We start with a 68-residue minibinder of two helices, the first opening with a long run of glutamates. As modelled, it has no well-defined resting place on its target, the small ribosomal subunit protein uS10 from Katanobacteria.

Here is the target: MAKENNNKKDNNNKLRVKLKSYDVGTIDQSTQRIVDVAIRTGAKISGPVPLPTRVEIFSYQRAANNDKRSFEQFERRTHNRIIDILDPTANTIAELSNLKLPTGVGITIKS

And here is the starting design: GGEEEEEEEEEEEEEEEEEEKKSQIRFLMYLIKYLKKLIEKNAGNEKKRKEYIKMIKKLIKMIKKLLQ

Predicted complex (target, then binder):
Amino acid sequence: MAKENNNKKDNNNKLRVKLKSYDVGTIDQSTQRIVDVAIRTGAKISGPVPLPTRVEIFSYQRAANNDKRSFEQFERRTHNRIIDILDPTANTIAELSNLKLPTGVGITIKS
Amino acid sequence: GGEEEEEEEEEEEEEEEEEEKKSQIRFLMYLIKYLKKLIEKNAGNEKKRKEYIKMIKKLIKMIKKLLQ
Repeated sequence: MAKENNNKKDNNNKLRVKLKSYDVGTIDQSTQRIVDVAIRTGAKISGPVPLPTRVEIFSYQRAANNDKRSFEQFERRTHNRIIDILDPTANTIAELSNLKLPTGVGITIKS
Repeated sequence: GGEEEEEEEEEEEEEEEEEEKKSQIRFLMYLIKYLKKLIEKNAGNEKKRKEYIKMIKKLIKMIKKLLQ
């Protein structure tokens, strides 16, 4: 009935890396680089998980009523990825710090 | 003409480099926060604490270089 060790689960440290970008190629490349670093350093990875793409539509109507078949539309897609790095080591963090991130990728880290 | 075009191109490259530096600094700051949490969790392990502090100092130096 004795509770000996209430903190064993604290050994599972997790870094949740959230990536945002308008460019699919850039976000996928950044995601792969992070995954490669984690694997090379012996950390475990959960993901990457693609979150729903946010789509923003900007529509312009021409003043003429004659051409209803044609609208001018602009789309902006924001891609989201989440990567959970489980039990990152000191080497994992060192390698991540040396990683150069391309412009246009927004990164948020929660732990 | 051409001198103004060359200056505009240089400004665009400088703005892109500045954005990359800001993004990298933000990333390094997140890593520093994580290392600080590890130091608090390992209060009884002096060896790990020294290692994490050394890494934080390295990250701060990297940030200072980016800010130059």

Every structure and every effect on binding that we discuss comes from computation, not experiment.

## Round 1: Y34F, K41E

Let's begin with Y34F and K41E in the binder's first helix. Without a settled pose, we cannot say what Tyr34 or Lys41 touches. With this pair, the binder is predicted to bind much as before. It still finds no definite site, so we learn little and keep the starting design.

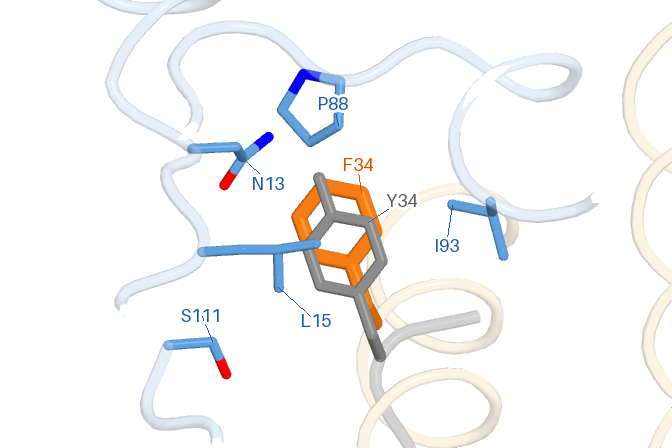
Y34F, with the old side chain gray, the new one orange, and target residues including Leu15, Pro88 and Ile93 blue. Each close-up shows one of several predicted models, with close polar atoms joined by dashes; only those that persist from model to model count as bonds in the text.

## Round 2: F27I

F27I replaces Phe27 in the same helix, again with no contacts we can trust. With this mutation, the modelled complex seems far more tightly bound. The binder now settles into place, with its Ile27 against Ile107 on a target strand. A compact, branched side chain probably fits where the ring was too bulky. This becomes the running best.

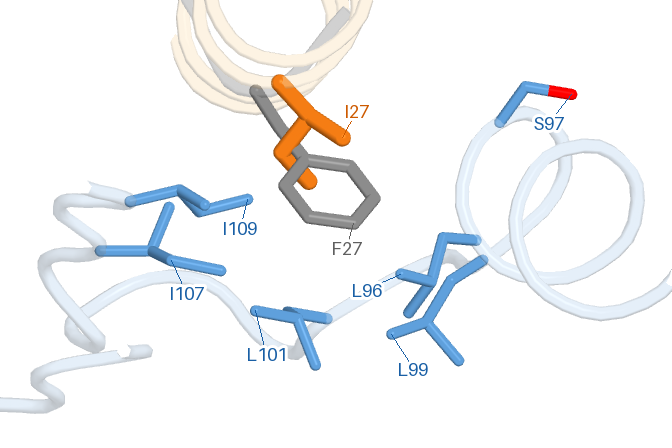
F27I among target residues including Leu96, Leu101 and Ile107.

## Round 3: Y34L

Y34L replaces the binder's Tyr34, which nestles among the target's Leu15, Pro88, Ile93 and Ser111. Predicted binding is sharply down against the running best. The defined pose disappears, suggesting that leucine, though hydrophobic, cannot span this patch as a broad ring does. Tyr34 stays.

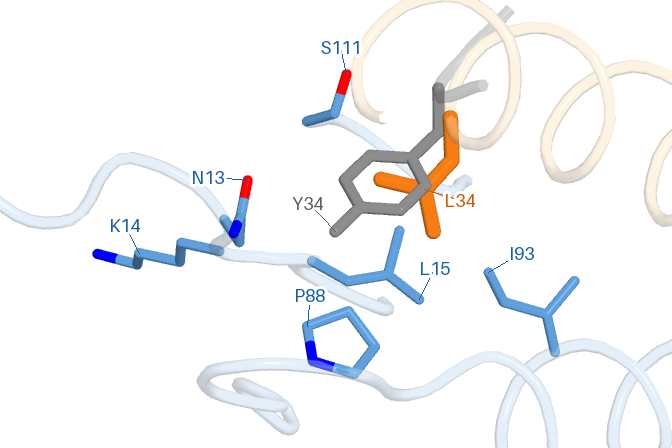
Y34L beside the target's Leu15, Pro88, Ile93 and Ser111.

## Round 4: Q24H, M62R

Now take Q24H and M62R, one on each helix. The binder's Gln24 hydrogen-bonds to the backbone of the target's Ser97, and its Met62 rests against that same serine. With both mutations, the binder is expected to bind about as avidly as before.

His24 preserves the backbone bond, while Arg62 hydrogen-bonds to the target's Ser97 and Asn98. Exposed hydrogen bonds compete with water, which may be why they add so little. Neither mutation is kept.

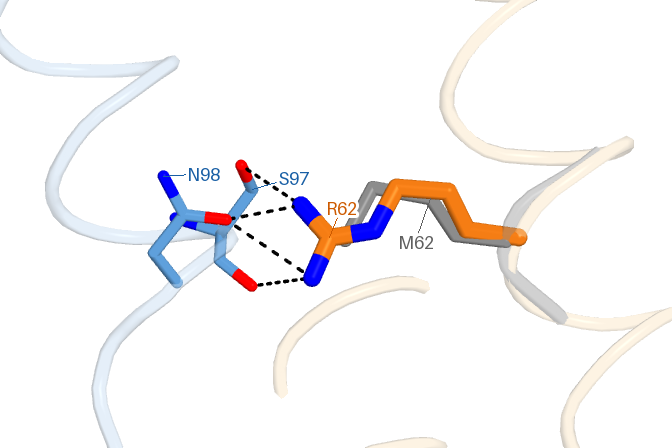
M62R next to the target's Ser97 and Asn98.

## Round 5: Y34S, K41N

Y34S changes the binder tyrosine lying on the target's Leu15, Pro88 and Ile93, and K41N changes a lysine that grazes the target's Asn12 and Asn13. With these, the computed complex seems much more loosely bound.

The backbone of the binder's Ser34 hydrogen-bonds to target Ser111, its Asn41 bonds to the backbone of target Asn12, and its Leu31 reaches target Ile109. These gains probably cannot repay the lost ring, although the mutations are not tested separately. We drop both.

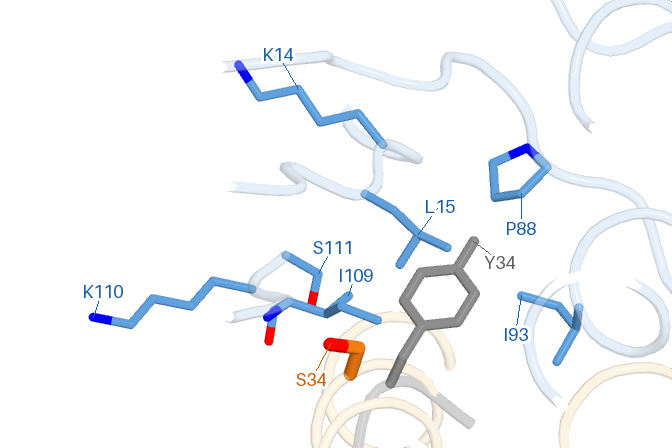
Y34S with target residues including Leu15, Pro88, Ile93 and Ser111.

## Round 6: R26M

R26M replaces the binder's Arg26, which only brushes the target's Ile107 from the first helix. Predicted binding is flat against the running best. Methionine makes the same glancing contact, so this position seems to sit at the rim. Arg26 remains.

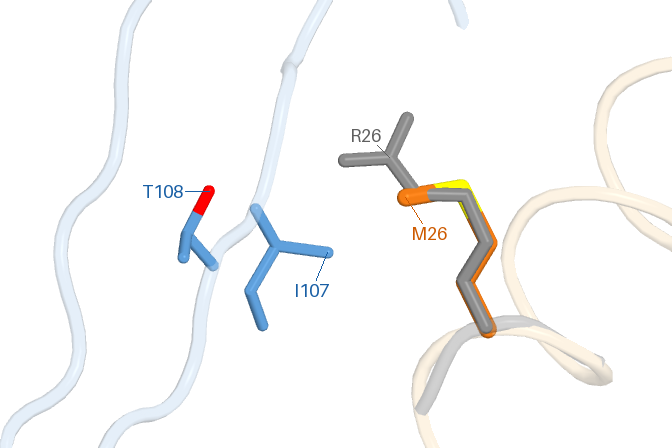
R26M near the target's Ile107 and Thr108.

## Round 7: E20W, R26Y, Y30V, L38N

E20W, R26Y, Y30V and L38N all fall in the first helix. The binder's Tyr30 lies across target Thr108 and Ile109, while its Glu20, Arg26 and Leu38 skim target Thr103, Ile107 and Asn13, respectively. With this set, the binder is predicted to bind far less avidly.

No reliable pose survives, and the set is discarded. Shrinking Tyr30 is a natural suspect, since it had the most substantial contact, but we cannot single it out.

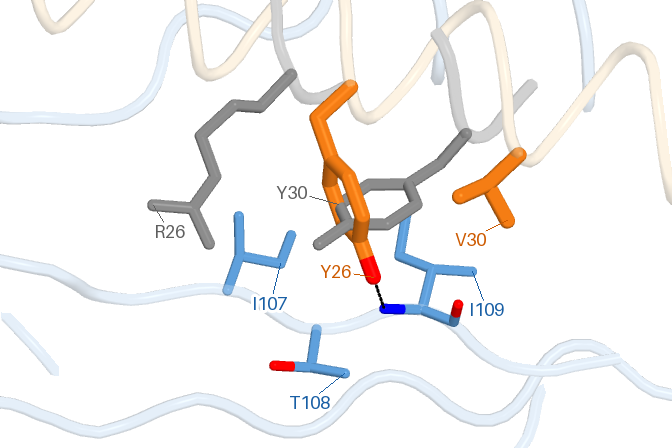
R26Y and Y30V along the target's Ile107, Thr108 and Ile109.

## Round 8: L28F

L28F enlarges the binder's Leu28, which sits against Ser97 in the target's helix. With this mutation, the modelled complex seems much looser.

Phenylalanine still meets that serine, but the binder's Met62 loses contact with it, and its Gln24 gains a hydrogen bond to the backbone of target Leu99. The extra bulk may shift how the helices sit. We keep Leu28.

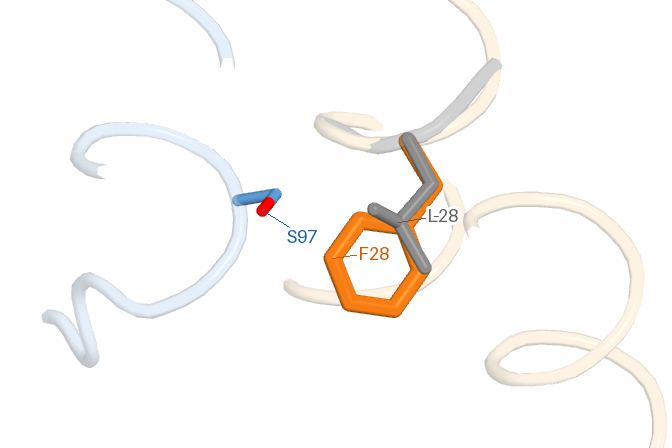
L28F beside the target's Ser97.

## Round 9: E51G

In the second helix, E51G removes a side chain that just reaches the target's Ala90. Computed binding is level with the running best. Glycine makes no lasting contact, so the glutamate was probably contributing little. The mutation is not carried forward.

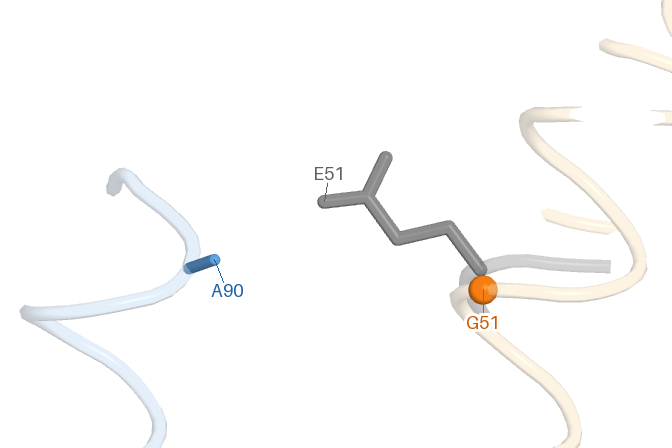
E51G near the target's Ala90.

## Round 10: K65R

K65R changes the binder's Lys65, near the end of the second helix and without a steady partner on the target. With it, the binder is expected to bind much as it did. Arginine keeps the charge and also finds no partner, which likely explains the result. Lys65 stays.

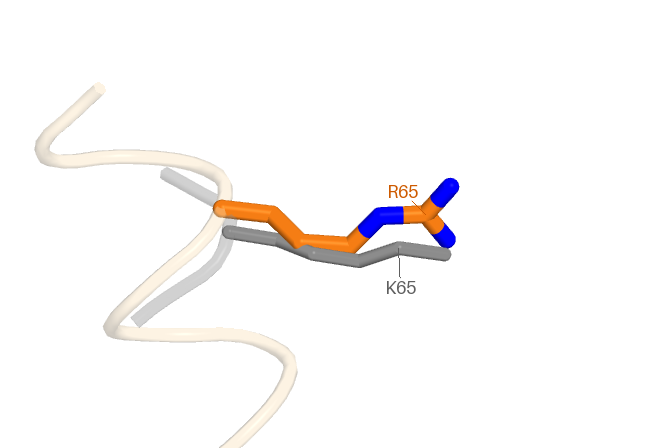
K65R, with no target residue near enough to show.

## Round 11: E20L, S23R

Back in the first helix, we have E20L and S23R. The binder's Glu20 lightly touches target Thr103, and its Ser23 does the same to target Ile107. With the pair, the predicted complex seems more tightly bound.

Leu20 remains a glancing contact. Arg23, however, hydrogen-bonds to the backbone of the target's loop at Leu101, Pro102 and Val105, and lies against target Leu101 and Ile107. Arginine suits such a site, with a tip that donates to backbone carbonyls and a long stem that can cover hydrophobic side chains. That is the likelier source of the gain, though neither mutation is tested alone. Both enter the running best.

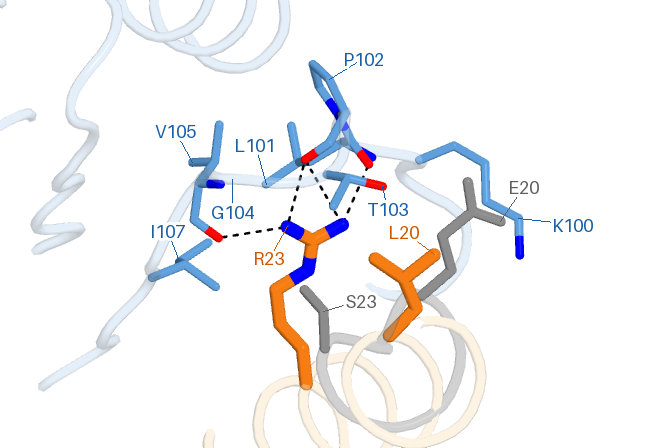
S23R and E20L with target residues including Leu101, Pro102, Thr103, Val105 and Ile107.

## Round 12: E10A, Q24H, E51L, L59F

E10A, Q24H, E51L and L59F span both helices. The binder's Glu10 has no steady contact, and its Gln24 bonds to the backbone of target Ser97. Its Glu51 grazes target Ala90, and its Leu59 grazes target Ile93 and Ser97. Predicted binding is up against the running best.

Ala10, His24 and Leu51 behave like their predecessors, but Phe59 now presses against the residues that leucine only grazed. The binder's Leu35 also gains target Ile93, while its Met62 eases off target Ser97. Fuller packing along the target's helix is a plausible reason, but the credit belongs to the group, and all of it is carried forward.

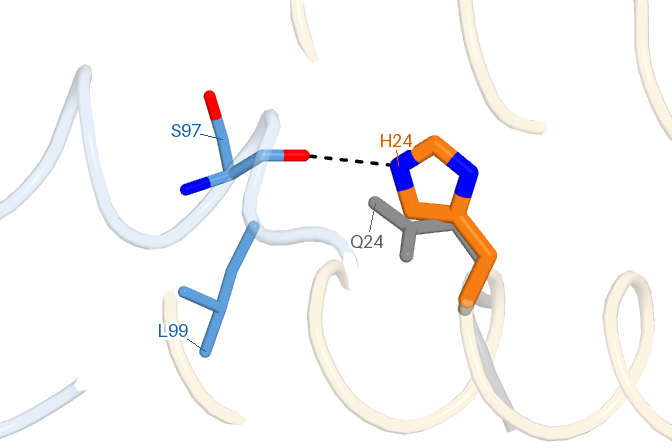
Q24H beside the target's Ser97 and Leu99.

## Round 13: E16L, Y30E, L31I, K41H

E16L, Y30E, L31I and K41H run along the first helix. The binder's Glu16 rests on target Thr103, its Tyr30 on target Thr108 and Ile109, and its Leu31 on target Ile93, Leu96 and Ser97. Its Lys41 hydrogen-bonds to target Asn13. With these mutations, the binder is predicted to bind much less avidly.

It no longer holds a definite position. Putting a charge in place of a ring, or moving the branch point of a packed side chain, could each be costly, and we cannot separate them. None is kept.

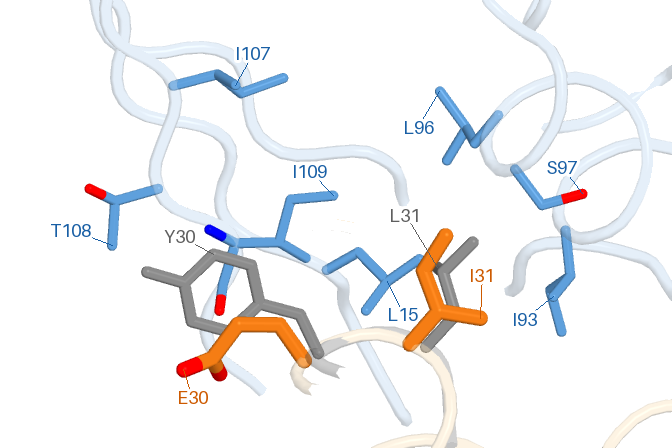
L31I and Y30E with target residues including Ile93, Leu96, Thr108 and Ile109.

## Round 14: E16N, R23Y, L38F, M55E

Consider E16N, R23Y, L38F and M55E. The binder's Glu16 and Arg23 engage the target's loop around Thr103, and its Leu38 skims target Asn13 and Ile93. Its Met55, on the second helix, covers target Ala90 and Ile93. With this set, the modelled complex seems far more loosely bound.

The pose becomes uncertain. Tyrosine is unlikely to reproduce arginine's backbone bonds, and glutamate would bring charge onto a hydrophobic patch, so either could contribute. The running best stands.

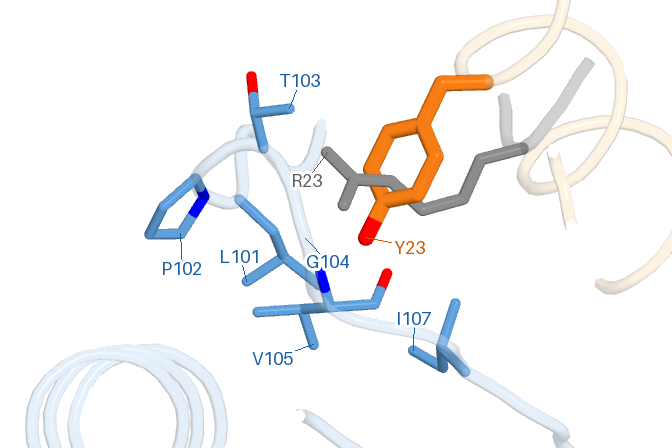
R23Y, laid onto the earlier design's pose, with target residues including Leu101, Pro102 and Val105.

## Round 15: R23P, L31V, Y34F, L51V

Next come R23P, L31V, Y34F and L51V. The binder's Arg23 holds the target's loop, its Leu31 meets the target's helix, its Tyr34 covers the patch around target Leu15, and its Leu51 brushes target Ala90. Computed binding is steeply down against the running best.

There is no dependable pose to inspect. Proline removes the arginine side chain and tends to disrupt helices, while valine shortens a packing residue. Both are plausible causes, so whether Tyr34 needs its hydroxyl remains open. We drop the set.

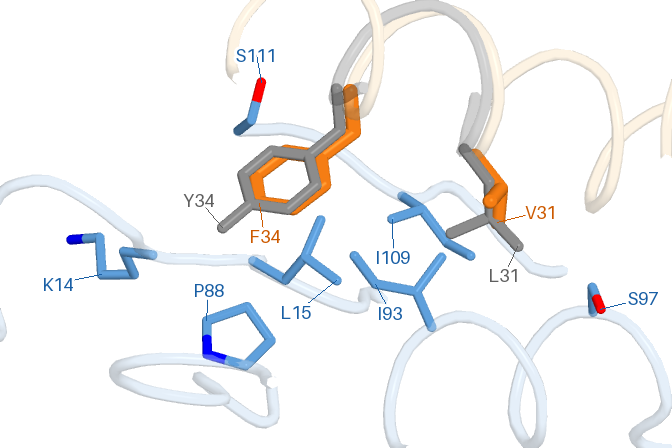
Y34F and L31V with target residues including Leu15, Pro88, Ile93 and Ser97.

## Round 16: M62R

M62R now appears alone, with the binder's Met62 only skimming target Ser97 and Asn98. With this mutation, the binder is expected to bind about as before. Arginine hydrogen-bonds to both and leans on the serine, but the cost of shedding water and fixing a flexible side chain may cancel the benefit. Met62 stays.

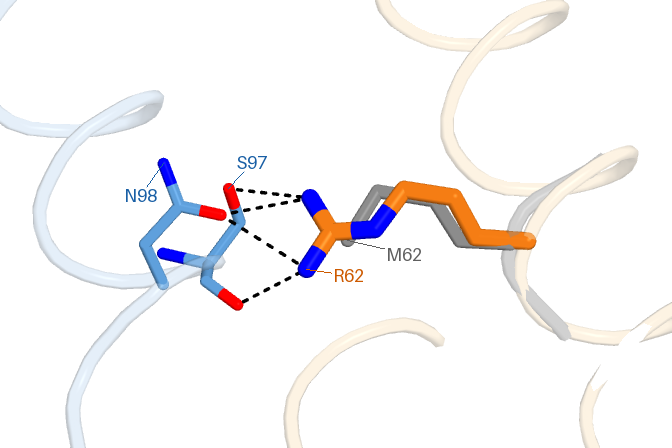
M62R alongside the target's Ser97 and Asn98.

## Round 17: E46R

E46R reverses the charge of the binder's Glu46, a second-helix residue with no lasting target contact. With it, the predicted complex seems about as tightly bound. Arginine makes no steady contact either, so charge here probably matters little. We keep Glu46.

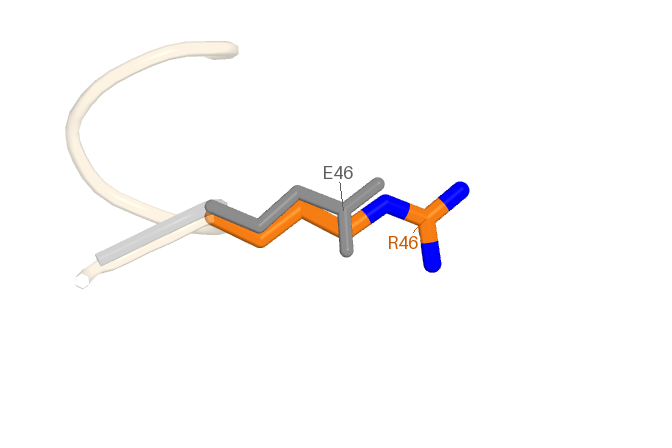
E46R, with no target residue close enough to draw.

## What this target asks of a binder

The best design overall comes from round 12 and carries E10A, E20L, S23R, Q24H, F27I, E51L and L59F. It has a confidently modelled interface and is predicted to bind far better than the start.

Here is its sequence: GGEEEEEEEAEEEEEEEEELKKRHIRILMYLIKYLKKLIEKNAGNEKKRKLYIKMIKKFIKMIKKLLQ

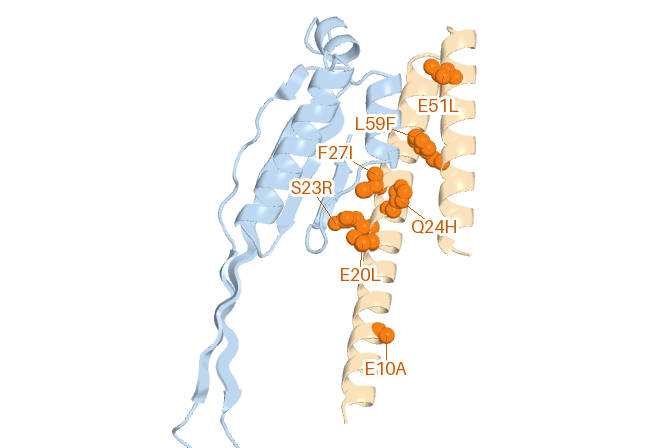
The whole final complex, with the target pale blue, the binder pale orange, and side chains that differ from the start as orange spheres.

The predictions favor a closely fitted hydrophobic face on the binder's first helix. The clearest evidence is for compact Ile27 against target Ile107, leucine rather than phenylalanine at binder position 28, and the broad ring of Tyr34 over target Leu15, Pro88 and Ile93. The binder's Tyr30, Leu31 and Leu35 extend that face, and its Met55 and Phe59 add hydrophobic cover from the second helix, though none of these is tested alone.

Around that core, the predictions favor a long hydrogen-bond donor, arginine, at binder position 23, reaching the backbone of the target's loop. The binder's His24, Lys37 and Lys41 add bonds to target Ser97, Ser111 and Asn13, respectively, and its Glu16 rests on target Thr103.

The models argue against phenylalanine at binder positions 27 and 28, against losing the ring at 34, and against combinations that remove Arg23 or Tyr30 or put charge on the hydrophobic face. Extra hydrogen bonds at position 62, and the isolated swaps at the rim or beyond it, bring no predicted gain.